# Shaping a nanobody against shikimate kinase

This site on Acinetobacter shikimate kinase poses a mixed chemical problem: a binder must cover oily side chains while accommodating nearby acidic residues and polar backbone groups.

Target sequence: MLIHFIGPGGAGKTSLAKQFAIDFGAIYYDLDEHFMLKIGDISQFIAKYSYKEYAIKNIELYRSLITTINPDLINIIVCSSGFMTYPNELMDSYHEIKAQIEESSLTFLLLPSFELEICVKEIVRRQLQREYLNCSSWSEEKKIRNRFPLYINLKCQRFLTNEEPSKIAFELSKKIFIDKNTFQTI

Starting nanobody: QVQLQESGGGLVQAGDSLRLSCAASGRTSSIVQMGWFRQAPGKEREFVAGIILKIGSTHYADFVKGRFTISRDNVKNTVYLQMNSLKPEDTAVYYCAAARRLPTRGRPELYDYWGQGTQVTVSS

The two are predicted to dock like this:
């Protein structure tokens, strides 16, 4: 089983993935952590090469990662915040990967709200509370505002992260394990 | 370590009902699914029923659909198998099993812990 969590930084993707590991023995892979393990610091890479080169490399690492997962387990990919927002023309393989992820019934866009202004405010608040973030409220707000239309236009399922991770995990698990009649998955 | 102890087996007549219990002890917080398997003499161990402990979702092998019901008591760390309309073909040793991870897909090799088994015998 392969699950994707997509959405902005501060949406609760990693917290929900950790809760699934506790509740169901799921294994999660954070794509940003995977990049840093295999290549190096993301910000330094972008500064040295470009965001475009970062995005190309991140797609390549995603493809490599997917070939190594154990299909007999519940696998969760915690996608980078920009991963589903790259230009469609970036590479031919990206268009196909993005379409496959969007069309999957196990892809969930996580947002604290589906209302732009509420979502922006909450994401900025969460991101600025992280003690070692060196970003301004303006740069976080601009990033979220630019990406929000791209997120909302994705054809995947949406899920609110406006509750505690344990409650969100419980509700999402019912959707995955009860509503989808997933005996062959269980 | 987790220990599983089955109880409630015995000899019954065709058409009777029987309730099996499985109590889990030890590091039970690591268990995400419990289930029942059975093994008749000279046959492979086969899946009967499973339950996801956190959400109570249940799954059954096709041959027991509608006759058997799995349930849980998370306070007691116990699962039950209610077996109704028993047939001579249901005669087997019934094993409780527990898994630390999903999915198991009814496959014995994906379960981490096993009970000793309890005999169920259904006479004609």

Numbering is sequential along each chain, with no antibody scheme. The target's hydrophobic residues here include F24, F177, I178 and F183, and its acids include D23 and D72. All structures and binding effects below come from computation rather than experiment. Each variant mutates the working design, initially the starting nanobody, and is compared with it.

## Variant 1

Problem: Binder I52, in CDR2, contacts target F24, F177 and I186. Binder R101, in CDR3, hydrogen-bonds to the backbone of target G25 and touches I27. What follows from I to D at position 52 with R to T at position 101?

Solution: Predicted binding is far weaker, and neither mutation is kept. No reliable bound structure emerges. Burying a charge and shortening the arginine could each be costly.

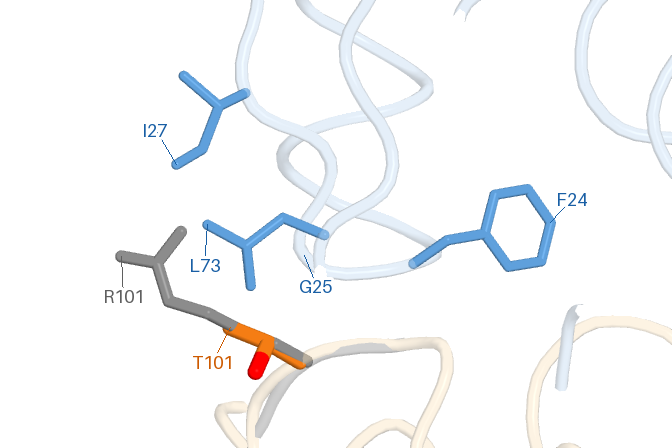
R to T at position 101, overlaid on the earlier pose, with the old side chain gray, the new orange, and target F24, G25, I27 and L73 blue. The close-ups each come from a single predicted structure, whose polar contacts are dashed; some don't hold up in repeat predictions, and the text doesn't count them.

## Variant 2

Problem: Binder Q33, in CDR1, grazes target I186, while binder I52 meets the hydrophobic patch. What about Q to R at position 33 with I to W at position 52?

Solution: The pair is expected to reduce affinity greatly and is dropped. The binder cannot be placed with confidence; tryptophan's bulk or arginine's charge may interfere.

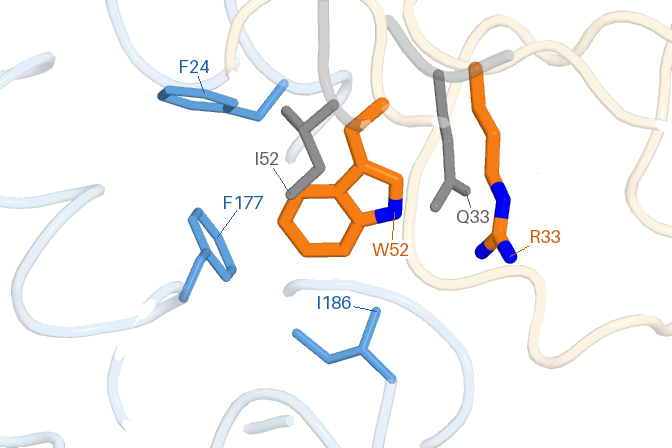
I to W at position 52 and Q to R at position 33, near target F24, F177 and I186.

## Variant 3

Problem: Binder S57, in CDR2, touches target I178; binder R107, in CDR3, has no lasting contact. How does S to F at position 57 with R to K at position 107 fare?

Solution: This is expected to be a stronger binder and becomes the working design. F57 reaches target I178 and I186, K107 stays unengaged, and binder I55 loses target S173. Added hydrophobic coverage is a plausible cause, though the mutations are not separated.

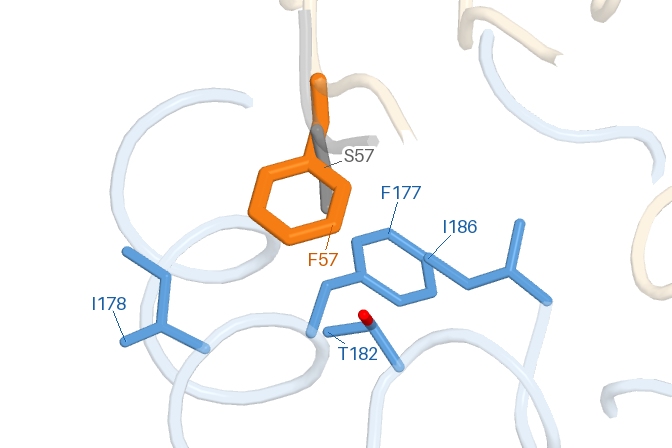
S to F at position 57, near target F177, I178 and I186.

## Variant 4

Problem: Binder F57 rests against target I178 and I186. What does F to T at position 57 do?

Solution: The predicted effect is negative, so F57 stays. Threonine only skims the patch, although binder I55 regains target S173. This suggests that the ring's reach matters.

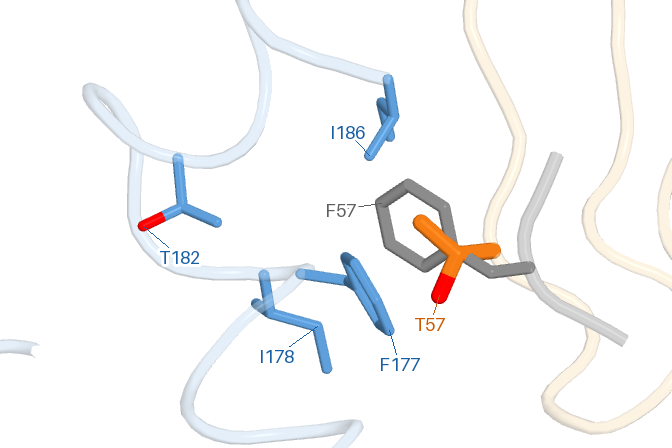
F to T at position 57, near target F177, I178 and I186.

## Variant 5

Problem: Binder I52 still meets target F24, F177 and I186, and binder R101 meets target G25 and I27. What about I to S at position 52 with R to N at position 101?

Solution: The pair is predicted to diminish binding sharply and is discarded. There is no dependable pose to inspect, but both shorter side chains may fall short of their former partners.

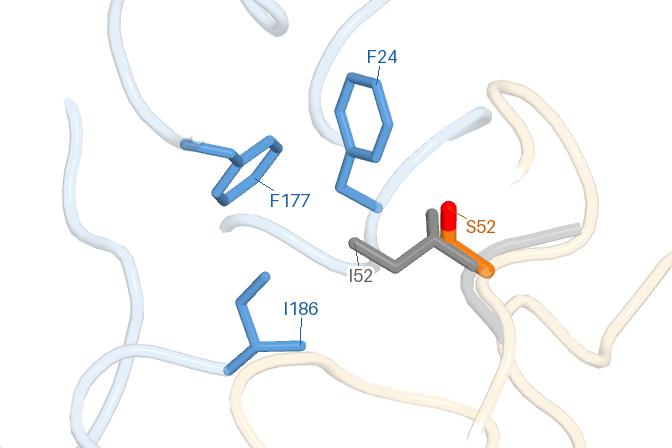
I to S at position 52, overlaid on the earlier pose, near target F24, F177 and I186.

## Variant 6

Problem: Binder P103, in CDR3, lies against target D72, L73 and I186. What follows from P to V at position 103?

Solution: The mutation is expected to enhance affinity and is kept. Valine itself only brushes the target. However, binder I52 and F57 trade target I186 for F183, and binder R101 gains target L73. Removing proline's constraint may let the interface settle differently.

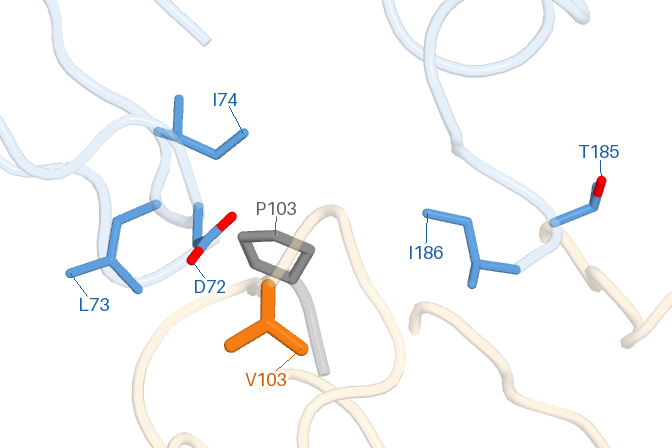
P to V at position 103, near target D72, L73 and I186.

## Variant 7

Problem: Binder H59, in CDR2, now contacts target F183. How does H to G at position 59 fare?

Solution: Predicted binding is weaker, so H59 remains. Glycine scarcely reaches F183, and a new contact there from binder Q33 apparently cannot replace the histidine ring.

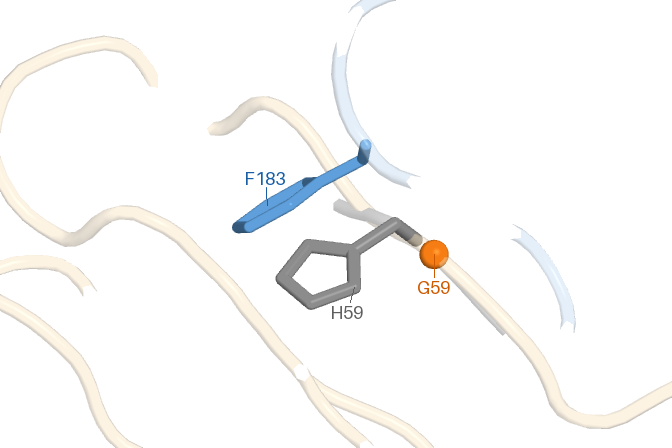
H to G at position 59, near target F183.

## Variant 8

Problem: Binder T104, in CDR3, touches target M1, shares backbone hydrogen bonds with D72 and Q184, and also bonds through its side chain to D72's backbone. What does T to V at position 104 do?

Solution: It is predicted to boost binding and joins the working design. Valine keeps the M1 contact and the backbone pairing with D72, and now nestles against D72, while the other hydrogen bonds disappear. Nonpolar packing seems to outweigh their loss.

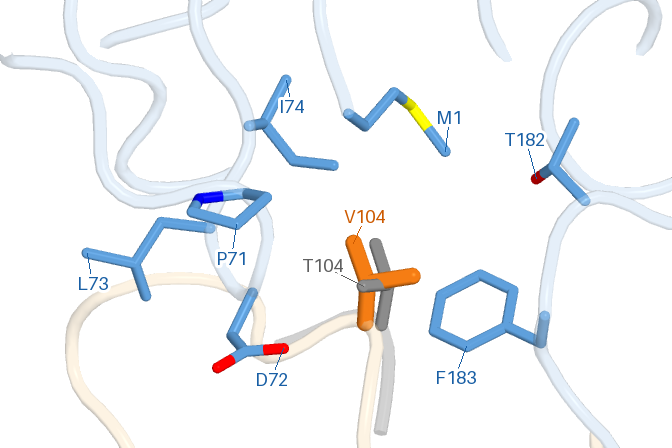
T to V at position 104, near target M1, P71 and D72.

## Variant 9

Problem: Binder V32, in CDR1, touches target D23 and F24. What about V to T at position 32?

Solution: Predicted binding is about the same, and V32 stays. Threonine holds F24 but loses D23; binder V104 gains target L73, and binder I55 loses target I178. Threonine's similar shape probably makes it tolerable.

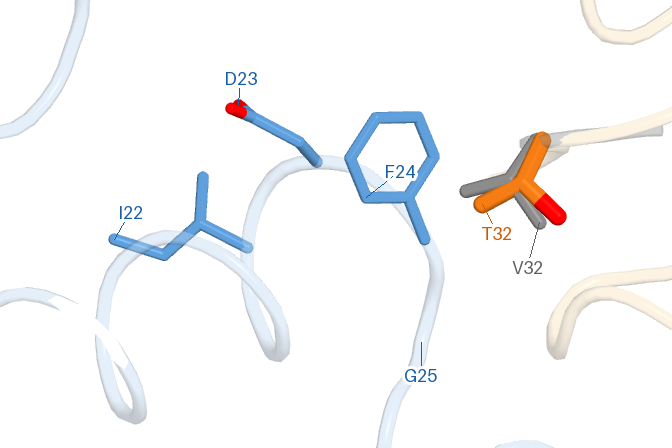
V to T at position 32, near target D23 and F24.

## Variant 10

Problem: Binder Q33 now lightly brushes target F183. What follows from Q to L at position 33?

Solution: This is expected to be a weaker binder, so Q33 is retained. Leucine finds no consistent partner, and so small a contact change does not explain the result.

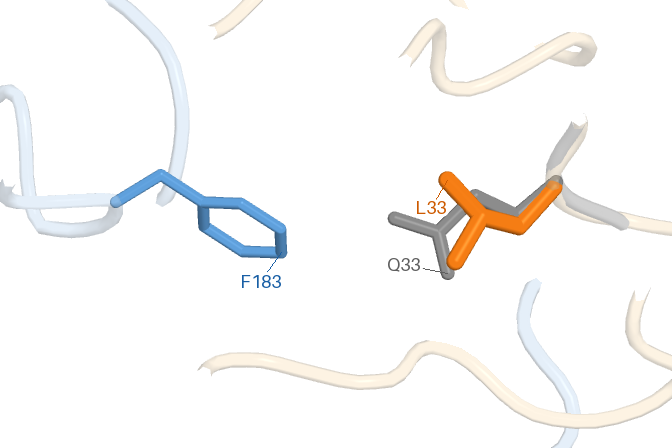
Q to L at position 33, near target F183.

## Variant 11

Problem: Binder S30, in CDR1, makes no persistent target contact. What does S to R at position 30 do?

Solution: The predicted effect is roughly neutral, and S30 stays. Arginine also remains unengaged, probably because this position lies outside the interface.

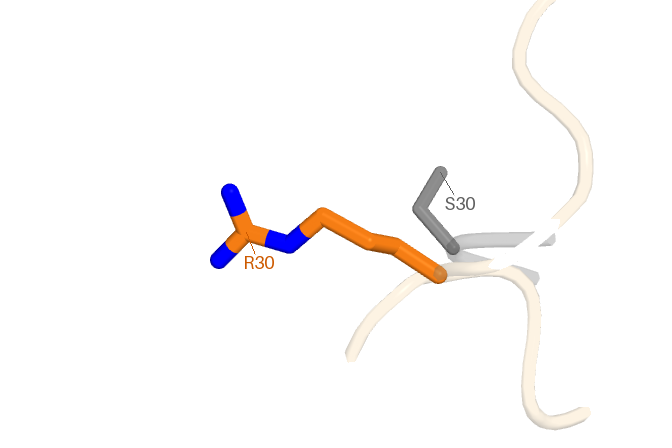
S to R at position 30, with no target residue close enough to draw.

## Variant 12

Problem: Binder F57 covers target F177, I178 and F183; binder R101 bonds to target G25 and touches I27 and L73. How does F to M at position 57 with R to W at position 101 fare?

Solution: The predicted effect is strongly negative, and neither is kept. Methionine loses F183, tryptophan touches only G25 without the hydrogen bond, and binder I55 loses target I178. Either mutation could be responsible.

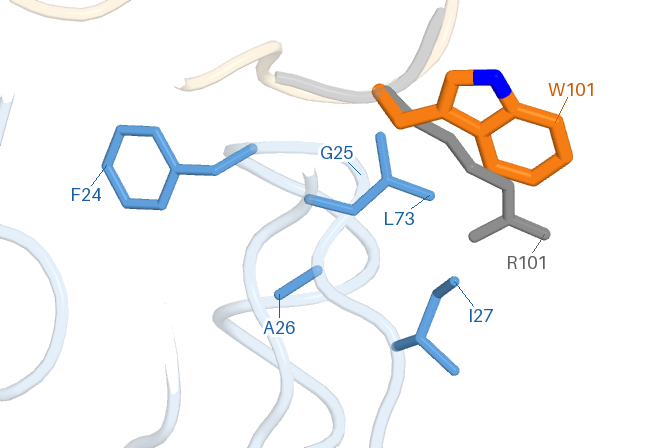
R to W at position 101, near target G25, I27 and L73.

## Variant 13

Problem: Binder V32 touches target D23 and F24; binder I52 meets target F24, F177 and F183. What about V to Y at position 32 with I to L at position 52?

Solution: Predicted binding is much weaker, so the working design stands. Tyrosine adds contacts with target I22 and G25, hydrogen-bonding to I22's backbone, but leucine loses F24 and binder I55 loses target I178. Extra bulk or altered branching may unsettle the central packing.

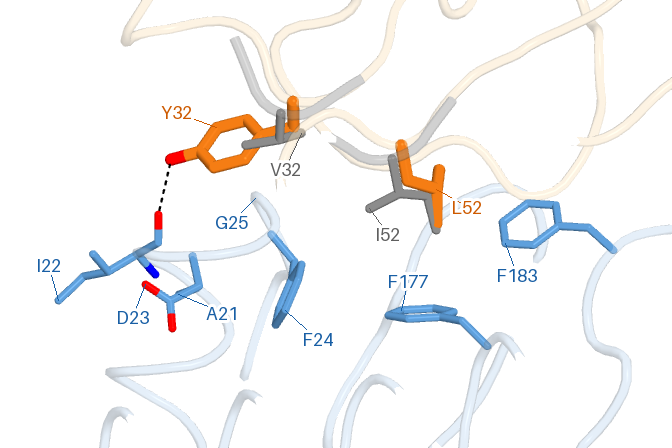
V to Y at position 32 and I to L at position 52, near target I22, F24, F177 and F183.

## Variant 14

Problem: Binder F57 contacts target F177, I178 and F183; binder V104 touches target M1 and pairs with D72's backbone. What follows from F to S at position 57 with V to P at position 104?

Solution: This is expected to be a far weaker binder and is set aside. Its placement is uncertain. Serine lacks the ring and proline lacks a backbone NH to donate, so both may contribute.

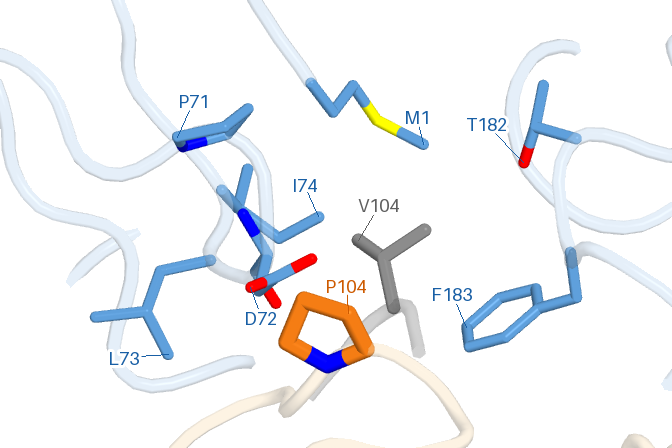
V to P at position 104, overlaid on the earlier pose, near target M1 and D72.

## Variant 15

Problem: Binder F57 covers the hydrophobic patch. Binder L102, in CDR3, pairs with target F24's backbone and sits among F24, I74, F177 and F183. How does F to R at position 57 with L to F at position 102 fare?

Solution: The pair is expected to reduce affinity greatly and is dropped. Arginine gains a salt bridge to target D179 and a hydrogen bond to F177's backbone, but loses I178 and F183. Binder F102 keeps its backbone bond and reaches target T182, but loses packing with F24 and F183. Neighboring contacts also shift. The new polar bonds seemingly cannot offset the disturbed hydrophobic fit.

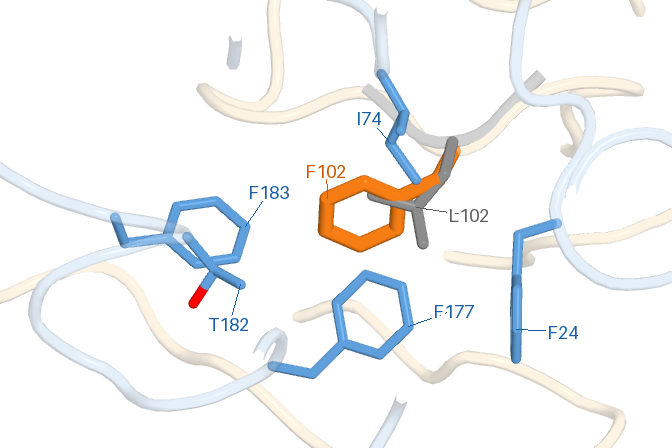
L to F at position 102, near target F24, I74, F177 and F183.

## What this target wants

The best design carries S to F at position 57, P to V at position 103, T to V at position 104 and R to K at position 107. Its predicted binding is far stronger than the starting nanobody's, with a confidently modelled interface.

Final sequence: QVQLQESGGGLVQAGDSLRLSCAASGRTSSIVQMGWFRQAPGKEREFVAGIILKIGFTHYADFVKGRFTISRDNVKNTVYLQMNSLKPEDTAVYYCAAARRLVVRGKPELYDYWGQGTQVTVSS

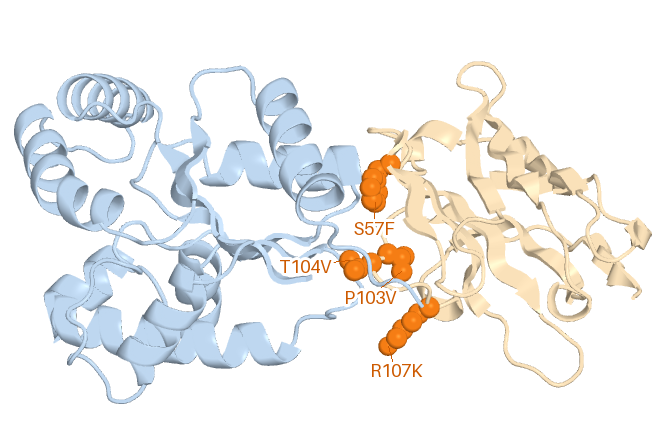
The final complex, with the target pale blue, the binder pale orange and side chains that differ from the start as orange spheres.

The predictions favor a hydrophobic center, with binder I52, I55, F57 and L102 covering target F24, F177, I178 and F183. Single mutations support rings at binder positions 57 and 59, glutamine at 33, and valines at 103 and 104. The case for I52, R101 and L102 rests on contacts and paired mutations, and that for I55 on contacts alone.

Around this center, binder R101, L102 and V104 hydrogen-bond to the target's backbone. In the final model, binder K54 forms a salt bridge with target D23, as binder R105 and K107 do with target D72. The predictions argue against small or polar replacements in the center, and caution against extra bulk at 32, 52, 101 or 102 and proline at 104, although these appear only in pairs.